Antibody substitutions on the surface of MraZ

The antibody Fv studied here covers a patch of helices, strands and loops on MraZ, a transcriptional regulator from Deinococcus radiodurans. Acidic and basic side chains share this surface with exposed nonpolar ones.

Target sequence: MPFGEYPYTIDDKGRVVMPPAFREFVEDGLILTRGMEGCLYAFPLPGWKRVEEQLEGLPLTDAGSRAFVRFFYSGASKARLDNQSRVSIPQTLRAFAGLDSDVIVAGAPGRLEFWNPQRWEAAIAAVQAEPPQPDLLANFVA

Starting design: VH: QITLKESGPTLVKPTQTLTLTCTVSGFSRGIRMIHWIRQPPGKALEWLGVIFGNGDTEYNAAFMSRLTITKDNSKNQVVLTMNNMDPVDTATYYCARDGDYHDGPAYWGQGTLVTVSS VL: DIQMTQSPSSLSASVGDRVTITCKASQDVKHNVAWYQQKPGKAPKLLIYDASTRLTGVPDRFSGSGYGTDFTFTISSLQPEDIATYFCQQDWGLRWTFGQGTKLEIK

Computed backbone of the complex, before any changes:
């Protein structure tokens, strides 16, 4: 599982150096797409199989499910690291996630996330201000 | 220099299990993104499956019930196992490496013809 | 699965002619298309990847273009050694699929 958060920069061609800690995780390629909280998700190419299976399991008769599948699939773009260990992020995805000059590259279960730094700080602050419900944390060991 | 070479039996009887080995060399990192493809005589290429660097696999749905791809990094080998062979499975079998940021664009082995007959 | 429909299935042309082969993907594959040359008894040889990028050492008479679902492969001036079967391949996502091939013959 990828761990940690790393502040990096994005260049004028939309390229971000992949943190060394994450390079092996995505060395076989990755799928970039829109994340749920205005970030980007990056799935290692083999991990995309699980994502496809989950999307196929959604009820096609439900308008919310169709909208989510459209949101997720239509934004998806295959990428790979270049010989300088950089990933090129398409302009449409950069616009969606507000990626301009600074970016946070964060690990999550089964994926990486690319965040606008201000949005990242706001997301963390929101958890601190409104902690998860006690029943959600019942099995969490602190 | 990067090379891939398929090896295994050239003749298999119906119902038998085919085992083919792809020996890879020259890659800067271990075995990753090795695909198996076959081509029946005079026909189009058919993709069979892939094994990734972490050992995860993906298979063509038409073959997945009788197909297994495994690897052994210490031997630089990828193994295709295909059960219950039938004369329609007669084909040239190829292994191929997808391109990556270390070693460049895709590489193919020379292929090996497997004939399935009694 | 993503189907790749290739056209024409065979083609006869003279040395020096411009040859055009097309592939249509059943869904959006972005730029994730490769073109191969295969001579009888030989393994496929990669010519073009990422729709338009020519592999080092491939003559510049070979070119590719396209994005999304419609892709074109061109030989600008056919040479005698170009007799082969040519086919497209998509590599979007996990699975590969191939066009059925175009047999190219010299008149």
């Amino acid at each position: 599982m990828p761990f940690g958060e790393y502040p990096y920069t994005i260049d004028d061609k939309g390229r971000v150096v992949m943190p060394p800690a994450f390079r092996e995780f995505v060395e076989d390629g990755l799928i970039l797409t829109r994340g749920m909280e205005g970030c980007l998700y990056a799935f290692p190419l083999p991990g995309w199989k699980r994502v496809e299976e989950q999307l196929e399991g959604l009820p096609l008769t439900d308008a919310g499910s169709r909208a989510f599948v459209r949101f997720f699939y239509s934004g998806a773009s295959k990428a790979r690291l270049d010989n300088q260990s950089r990933v090129s992020i398409p302009q449409t995805l950069r616009a969606f996630a507000g990626l301009d000059s600074d970016v946070i590259v964060a690990g999550a279960p089964g994926r990486l996330e690319f965040w606008n730094p201000q949005r990242w700080e706001a997301a963390i602050a929101a958890v601190q201000a409104e902690p998860p419900q006690p029943d959600l944390l019942a099995n969490f060991v602190a | 220099q990067i090379t891939l070479k398929e090896s295994g039996p050239t003749l298999v009887k119906p119902t038998q299990t085919l085992t083919l080995t792809c020996t890879v060399s020259g890659f800067s990192r271990g075995i990753r993104m090795i695909h198996w493809i076959r081509q029946p005589p005079g026909k189009a290429l058919e993709w069979l499956g892939v094994i990734f660097g972490n050992g995860d696999t993906e298979y063509n749905a038409a073959f997945m019930s009788r197909l297994t791809i495994t690897k052994d990094n210490s031997k630089n080998q990828v193994v295709l196992t295909m059960n219950n062979m039938d004369p329609v499975d007669t084909a040239t079998y190829y292994c191929a490496r997808d391109g990556d940021y270390h070693d460049g664009p895709a590489y193919w082995g020379q292929g090996t013809l497997v004939t399935v007959s009694s | 699965d993503i189907q790749m429909t290739q056209s024409p299935s065979s083609l006869s042309a003279s040395v020096g002619d411009r040859v055009t082969i097309t592939c249509k993907a059943s869904q959006d594959v972005k730029h994730n298309v490769a073109w191969y040359q295969q001579k009888p008894g030989k393994a496929p040889k990669l010519l073009i990847y990422d729709a338009s990028t020519r592999l080092t050492g491939v003559p510049d008479r070979f070119s590719g273009s396209g994005y999304g679902t419609d892709f074109t492969f061109t030989i600008s001036s056919l040479q005698p050694e170009d007799i082969a079967t040519y086919f497209c391949q998509q590599d979007w996502g996990l699975r590969w699929t191939f066009g059925q091939g175009t047999k190219l013959e010299i008149k």

Residues marked heavy-chain or light-chain belong to the antibody, numbered sequentially along each chain; all others belong to MraZ. Every structure and outcome here comes from computation rather than measurement. Each step is compared with the working design, the best so far.

1. Q: Before I order heavy-chain R32E and F52L, are they predicted to hurt binding? A: Yes, severely. Heavy-chain R32 forms a salt bridge with D28, while heavy-chain F52 rests against D28, L45 and P46. The variant cannot be placed reliably, but glutamate plausibly repels the acidic E27 and D28, and leucine offers less packing surface.

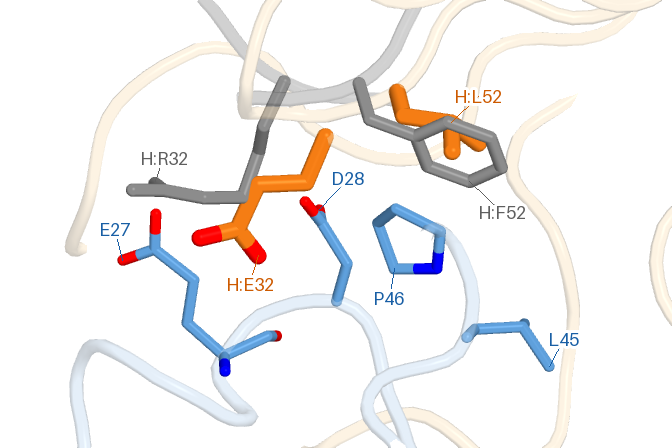
Heavy-chain R32E and F52L, with old side chains gray, new ones orange, and target E27, D28, L45 and P46 blue. Only one of the repeated predictions is pictured each time, with dashes for its possible hydrogen bonds; a bond that most other predictions lack is treated as absent in the text.

2. Q: Will heavy-chain F52E and N54F let the antibody engage MraZ more strongly? A: No, predicted binding is far weaker. Heavy-chain N54 only grazes D28 and P46 beforehand, and no dependable pose emerges afterward. Replacing the heavy-chain F52 ring with a negative charge beside D28 is a likely liability.

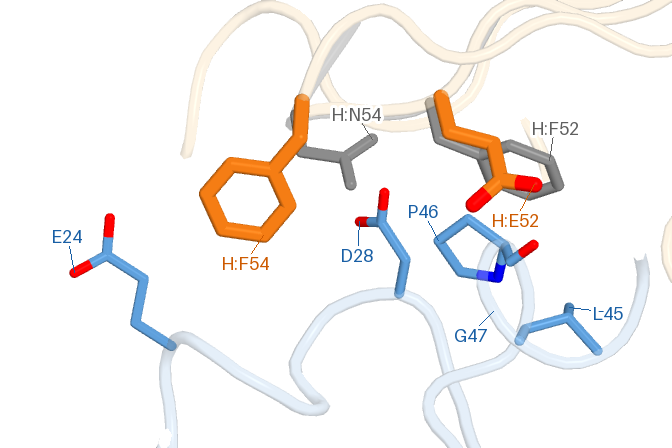
Heavy-chain F52E and N54F, overlaid on the earlier pose near target D28, L45 and P46.

3. Q: Are heavy-chain G53K and G99D an improvement or a regression? A: Neither; predicted binding is on par. The lysine keeps a backbone hydrogen bond to D28 and adds a salt bridge with E27, while the aspartate loses glycine's backbone bond to R80. Gains and losses may cancel, and the starting design stays.

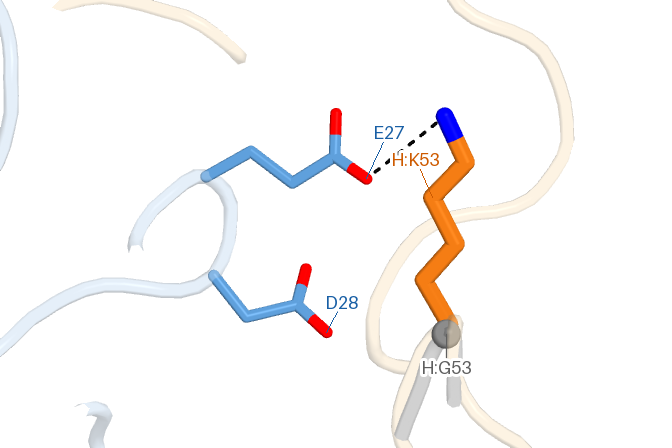
Heavy-chain G53K beside target E27 and D28.

4. Q: If we introduce heavy-chain M33A and D56V, should we expect better binding? A: Yes, improvement is expected. Alanine trades methionine's packing against D28 for a backbone hydrogen bond. Valine still touches P46, whose nonpolar ring probably suits it better than aspartate. Heavy-chain N54 also settles against P46, and heavy-chain D98 pairs with R80. Both substitutions enter the working design.

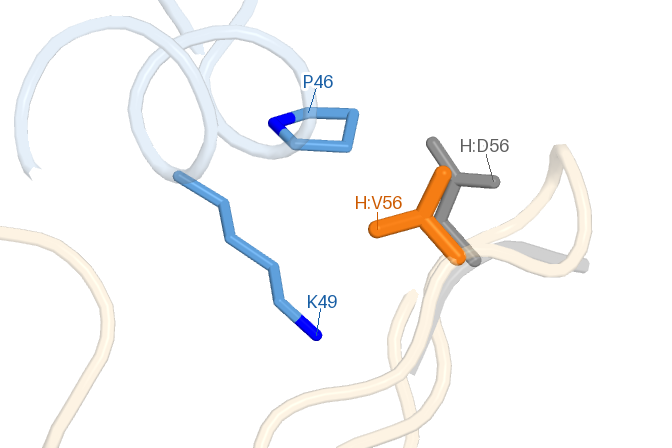
Heavy-chain D56V with target P46 and K49.

5. Q: Before I order heavy-chain R32K and D100S with light-chain W92Y, do they hurt? A: Yes, predicted binding suffers. Lysine moves the salt bridge from D28 to E27, and serine leans against R80. Tyrosine bonds to the backbones of Y73 and A76 but gives up tryptophan's packing against I31, Y73 and K78. The new contacts apparently fail to repay those lost.

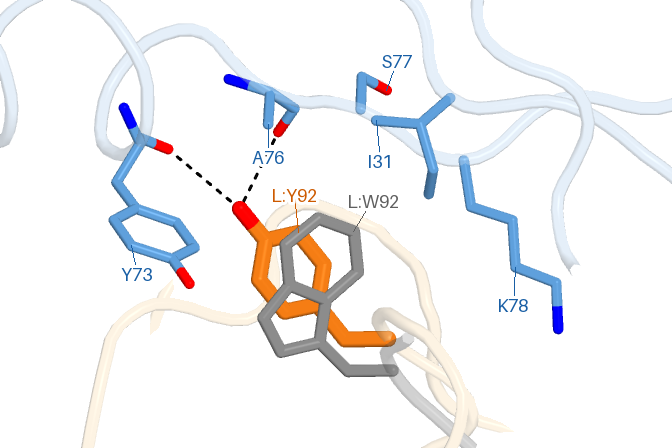
Light-chain W92Y among target I31, Y73, A76 and K78.

6. Q: Will heavy-chain F52L and light-chain L94I strengthen engagement? A: No, it is predicted to weaken. The heavy-chain leucine retains D28 and P46 but no longer reaches L45, while the light-chain isoleucine exchanges W48 for P46. Both positions remain hydrophobic, which suggests that shape matters along this helix.

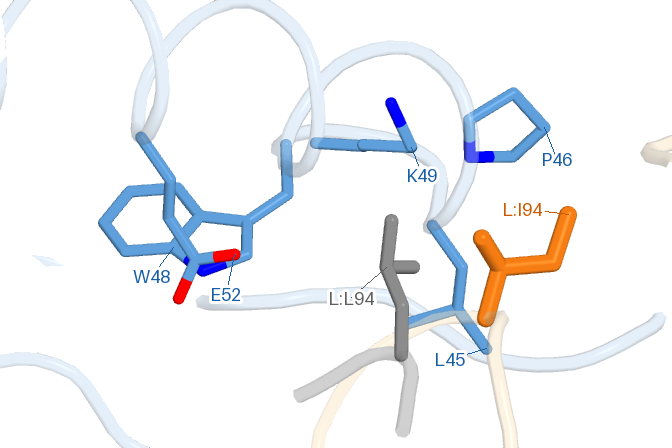
Light-chain L94I near target L45, P46, W48 and K49.

7. Q: Is combining heavy-chain D98I and G99N with light-chain N32D an improvement or a regression? A: A large predicted regression. Isoleucine cannot keep the salt bridge from heavy-chain D98 to R80; the other replaced residues only brush R80 and K78. Losing that charge pair may matter, though the variant has no trustworthy pose to inspect.

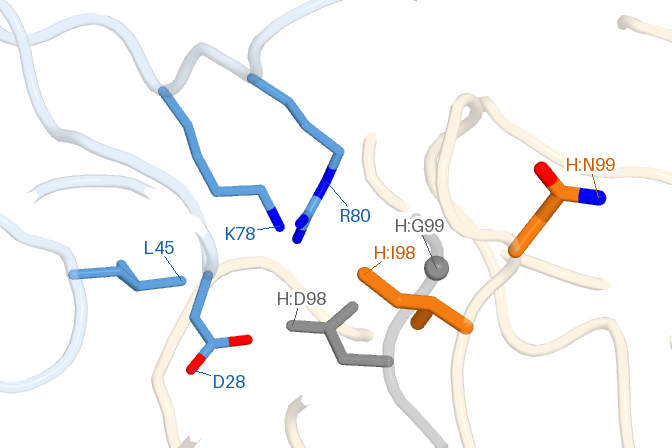
Heavy-chain D98I and G99N with target D28, K78 and R80.

8. Q: If we introduce heavy-chain R32Q and light-chain D91G, should binding improve? A: No, expect no meaningful change. Glutamine stays against E27 and replaces the D28 salt bridge with a backbone hydrogen bond. Glycine preserves the backbone bond to K78. Neither original charge seems essential here, but neither substitution is kept.

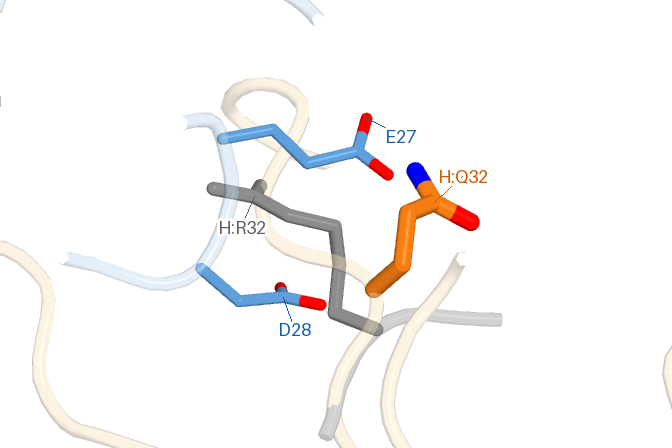
Heavy-chain R32Q beside target E27 and D28.

9. Q: Before heavy-chain F52Y and H102L go on the order sheet, do they harm binding? A: Yes, according to the prediction. Tyrosine touches D28, L45 and P46 just as phenylalanine does, and leucine keeps histidine's contact with D82 while adding R80. These contacts do not explain the decline.

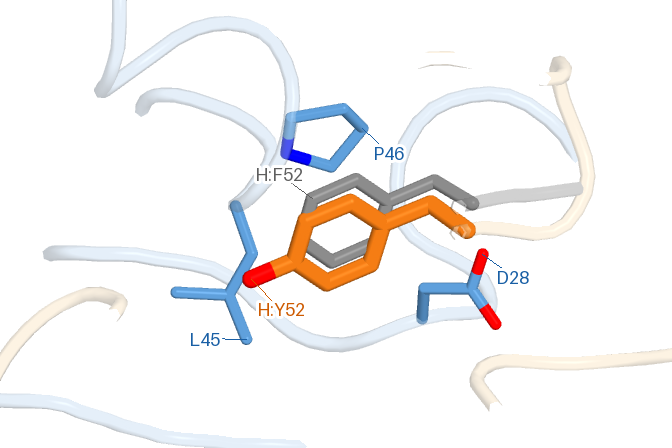
Heavy-chain F52Y with target D28, L45 and P46.

10. Q: Will heavy-chain R32Y and N54I make the antibody hold more strongly? A: No, much less strongly, as modelled. Tyrosine removes the charge that pairs with D28, and isoleucine replaces a polar neighbour of P46 with a branched hydrocarbon. With the variant's placement uncertain, either could be responsible.

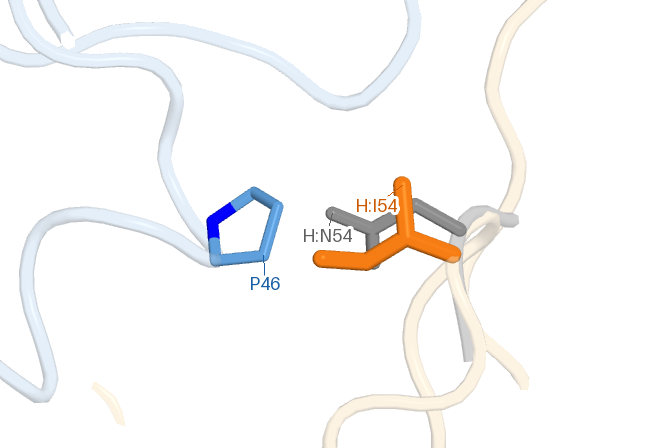
Heavy-chain N54I, overlaid on the earlier pose beside target P46.

11. Q: Are heavy-chain G53T and E58N with light-chain W92Y an improvement or a regression? A: A predicted improvement. Threonine keeps the backbone bond to D28, adds further hydrogen bonding there and lies against E27. Asparagine touches K49 without glutamate's salt bridge, and tyrosine trades tryptophan's broad packing for a bond to the A76 backbone. The gains may outweigh the losses, though no substitution is tested alone. All three join the working design.

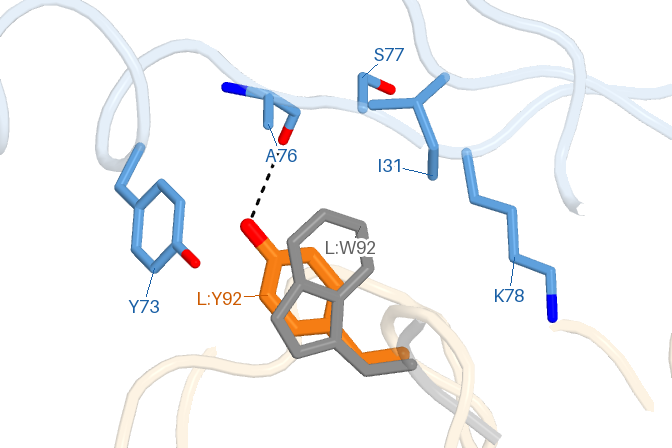
Light-chain W92Y near target I31, Y73, A76 and K78.

12. Q: If we add heavy-chain N54L and G99A, should we expect improvement? A: No, expect a steep decline. Leucine leaves P46 and only skims E27, while alanine gains packing and a backbone bond with R80. Heavy-chain A33 and T57 lose their backbone bonds to D28 and K49, respectively, suggesting a wider shift in fit.

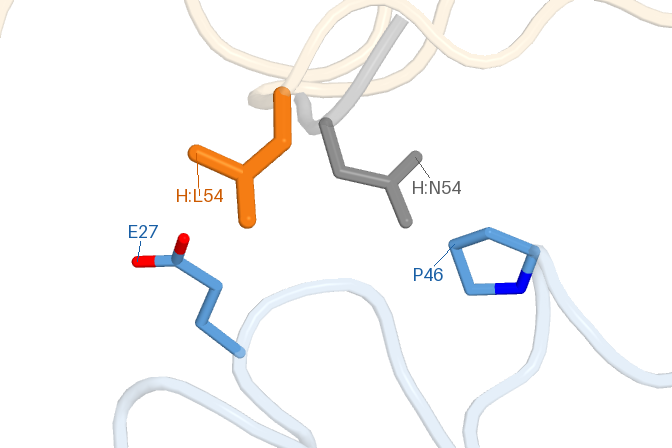
Heavy-chain N54L with target E27 and P46.

13. Q: Before I order heavy-chain F52L and N58R, will binding suffer? A: Yes, a large loss is predicted. The outgoing phenylalanine covers D28, L45 and P46, and the asparagine touches K49. No reliable pose results, but reduced packing and repulsion between arginine and K49 are plausible causes.

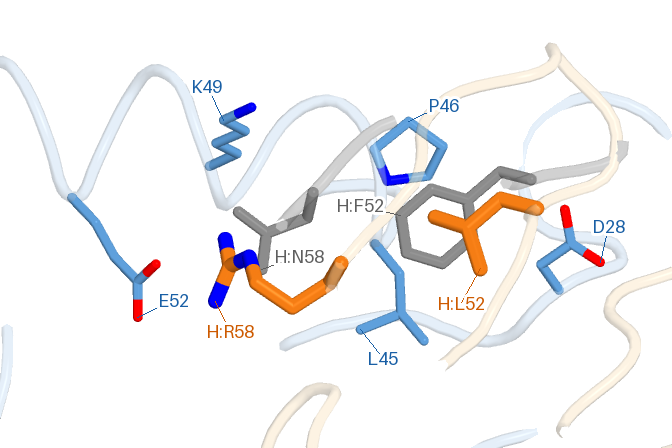
Heavy-chain F52L and N58R near target D28, L45, P46 and K49.

14. Q: Will heavy-chain G30R and light-chain Y92W let the antibody engage more strongly? A: Yes, stronger binding is predicted. Where glycine makes no lasting contact, arginine forms salt bridges with E24 and E27. The restored tryptophan spreads across I31, A76, S77 and K78, and light-chain R95 pairs with E52. Complementary charge and broader packing may both contribute, and both substitutions are carried forward.

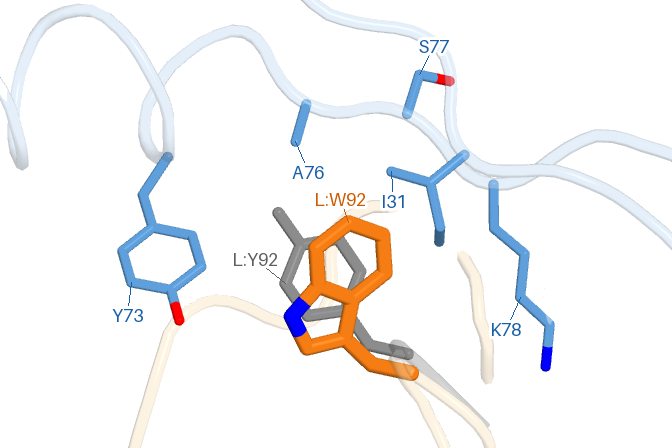
Light-chain Y92W among target I31, A76, S77 and K78.

15. Q: Are heavy-chain R32N and G99E an improvement or a regression? A: A predicted regression. The short asparagine loses arginine's bonds to E27 and D28. Glutamate gains a salt bridge with R80, but heavy-chain D103 loses its own, so the new pair may merely displace an existing one.

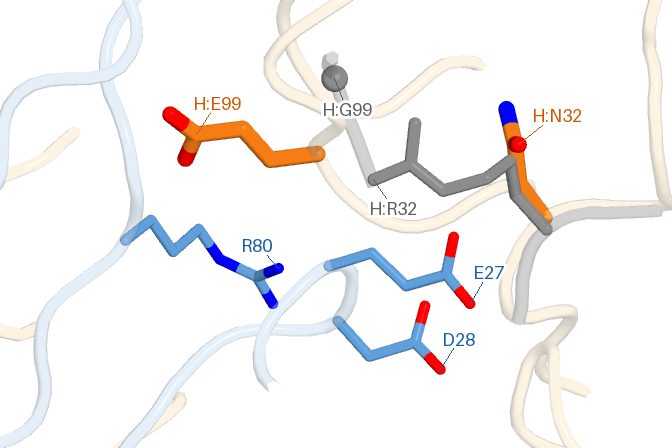
Heavy-chain R32N and G99E with target E27, D28 and R80.

The best design comes from step 14 and is predicted to bind far better than the start, with a confidently modelled interface. It carries heavy-chain G30R, M33A, G53T, D56V and E58N.

Final design: VH: QITLKESGPTLVKPTQTLTLTCTVSGFSRRIRAIHWIRQPPGKALEWLGVIFTNGVTNYNAAFMSRLTITKDNSKNQVVLTMNNMDPVDTATYYCARDGDYHDGPAYWGQGTLVTVSS VL: DIQMTQSPSSLSASVGDRVTITCKASQDVKHNVAWYQQKPGKAPKLLIYDASTRLTGVPDRFSGSGYGTDFTFTISSLQPEDIATYFCQQDWGLRWTFGQGTKLEIK

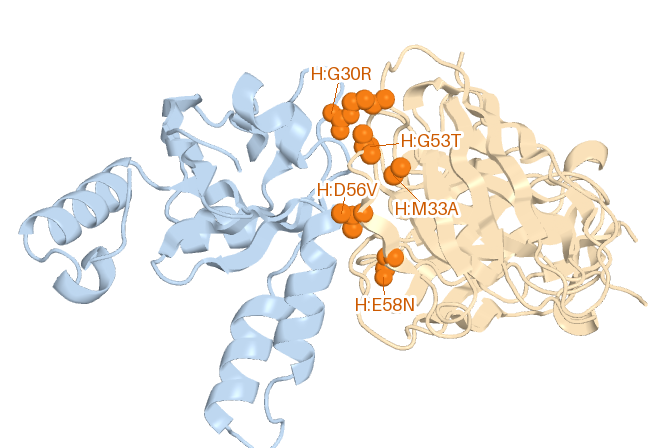
The final complex, with MraZ pale blue, the antibody pale orange and side chains that differ from the start as orange spheres.

Against the acidic E24, E27 and D28, the predictions favor long positive side chains and hydrogen-bond donors: heavy-chain R30, R32 and T53, although heavy-chain Q32 is tolerated in one combination. Nearby, the best design has a small alanine at heavy-chain position 33. Around L45 and P46 they favor nonpolar heavy-chain F52 and V56 and light-chain L94, alongside polar heavy-chain N54. The strand surface around I31 and A76 suits a broad aromatic, light-chain W92, while the basic K78 and R80 region suits acidic heavy-chain D98 and D103.

The predictions argue against replacing heavy-chain F52, putting bulky hydrophobic residues at heavy-chain position 54, or removing the charge of heavy-chain D98. Extra contacts with R80 do not ensure a gain. Because every step combines substitutions, these preferences for individual positions remain inferences.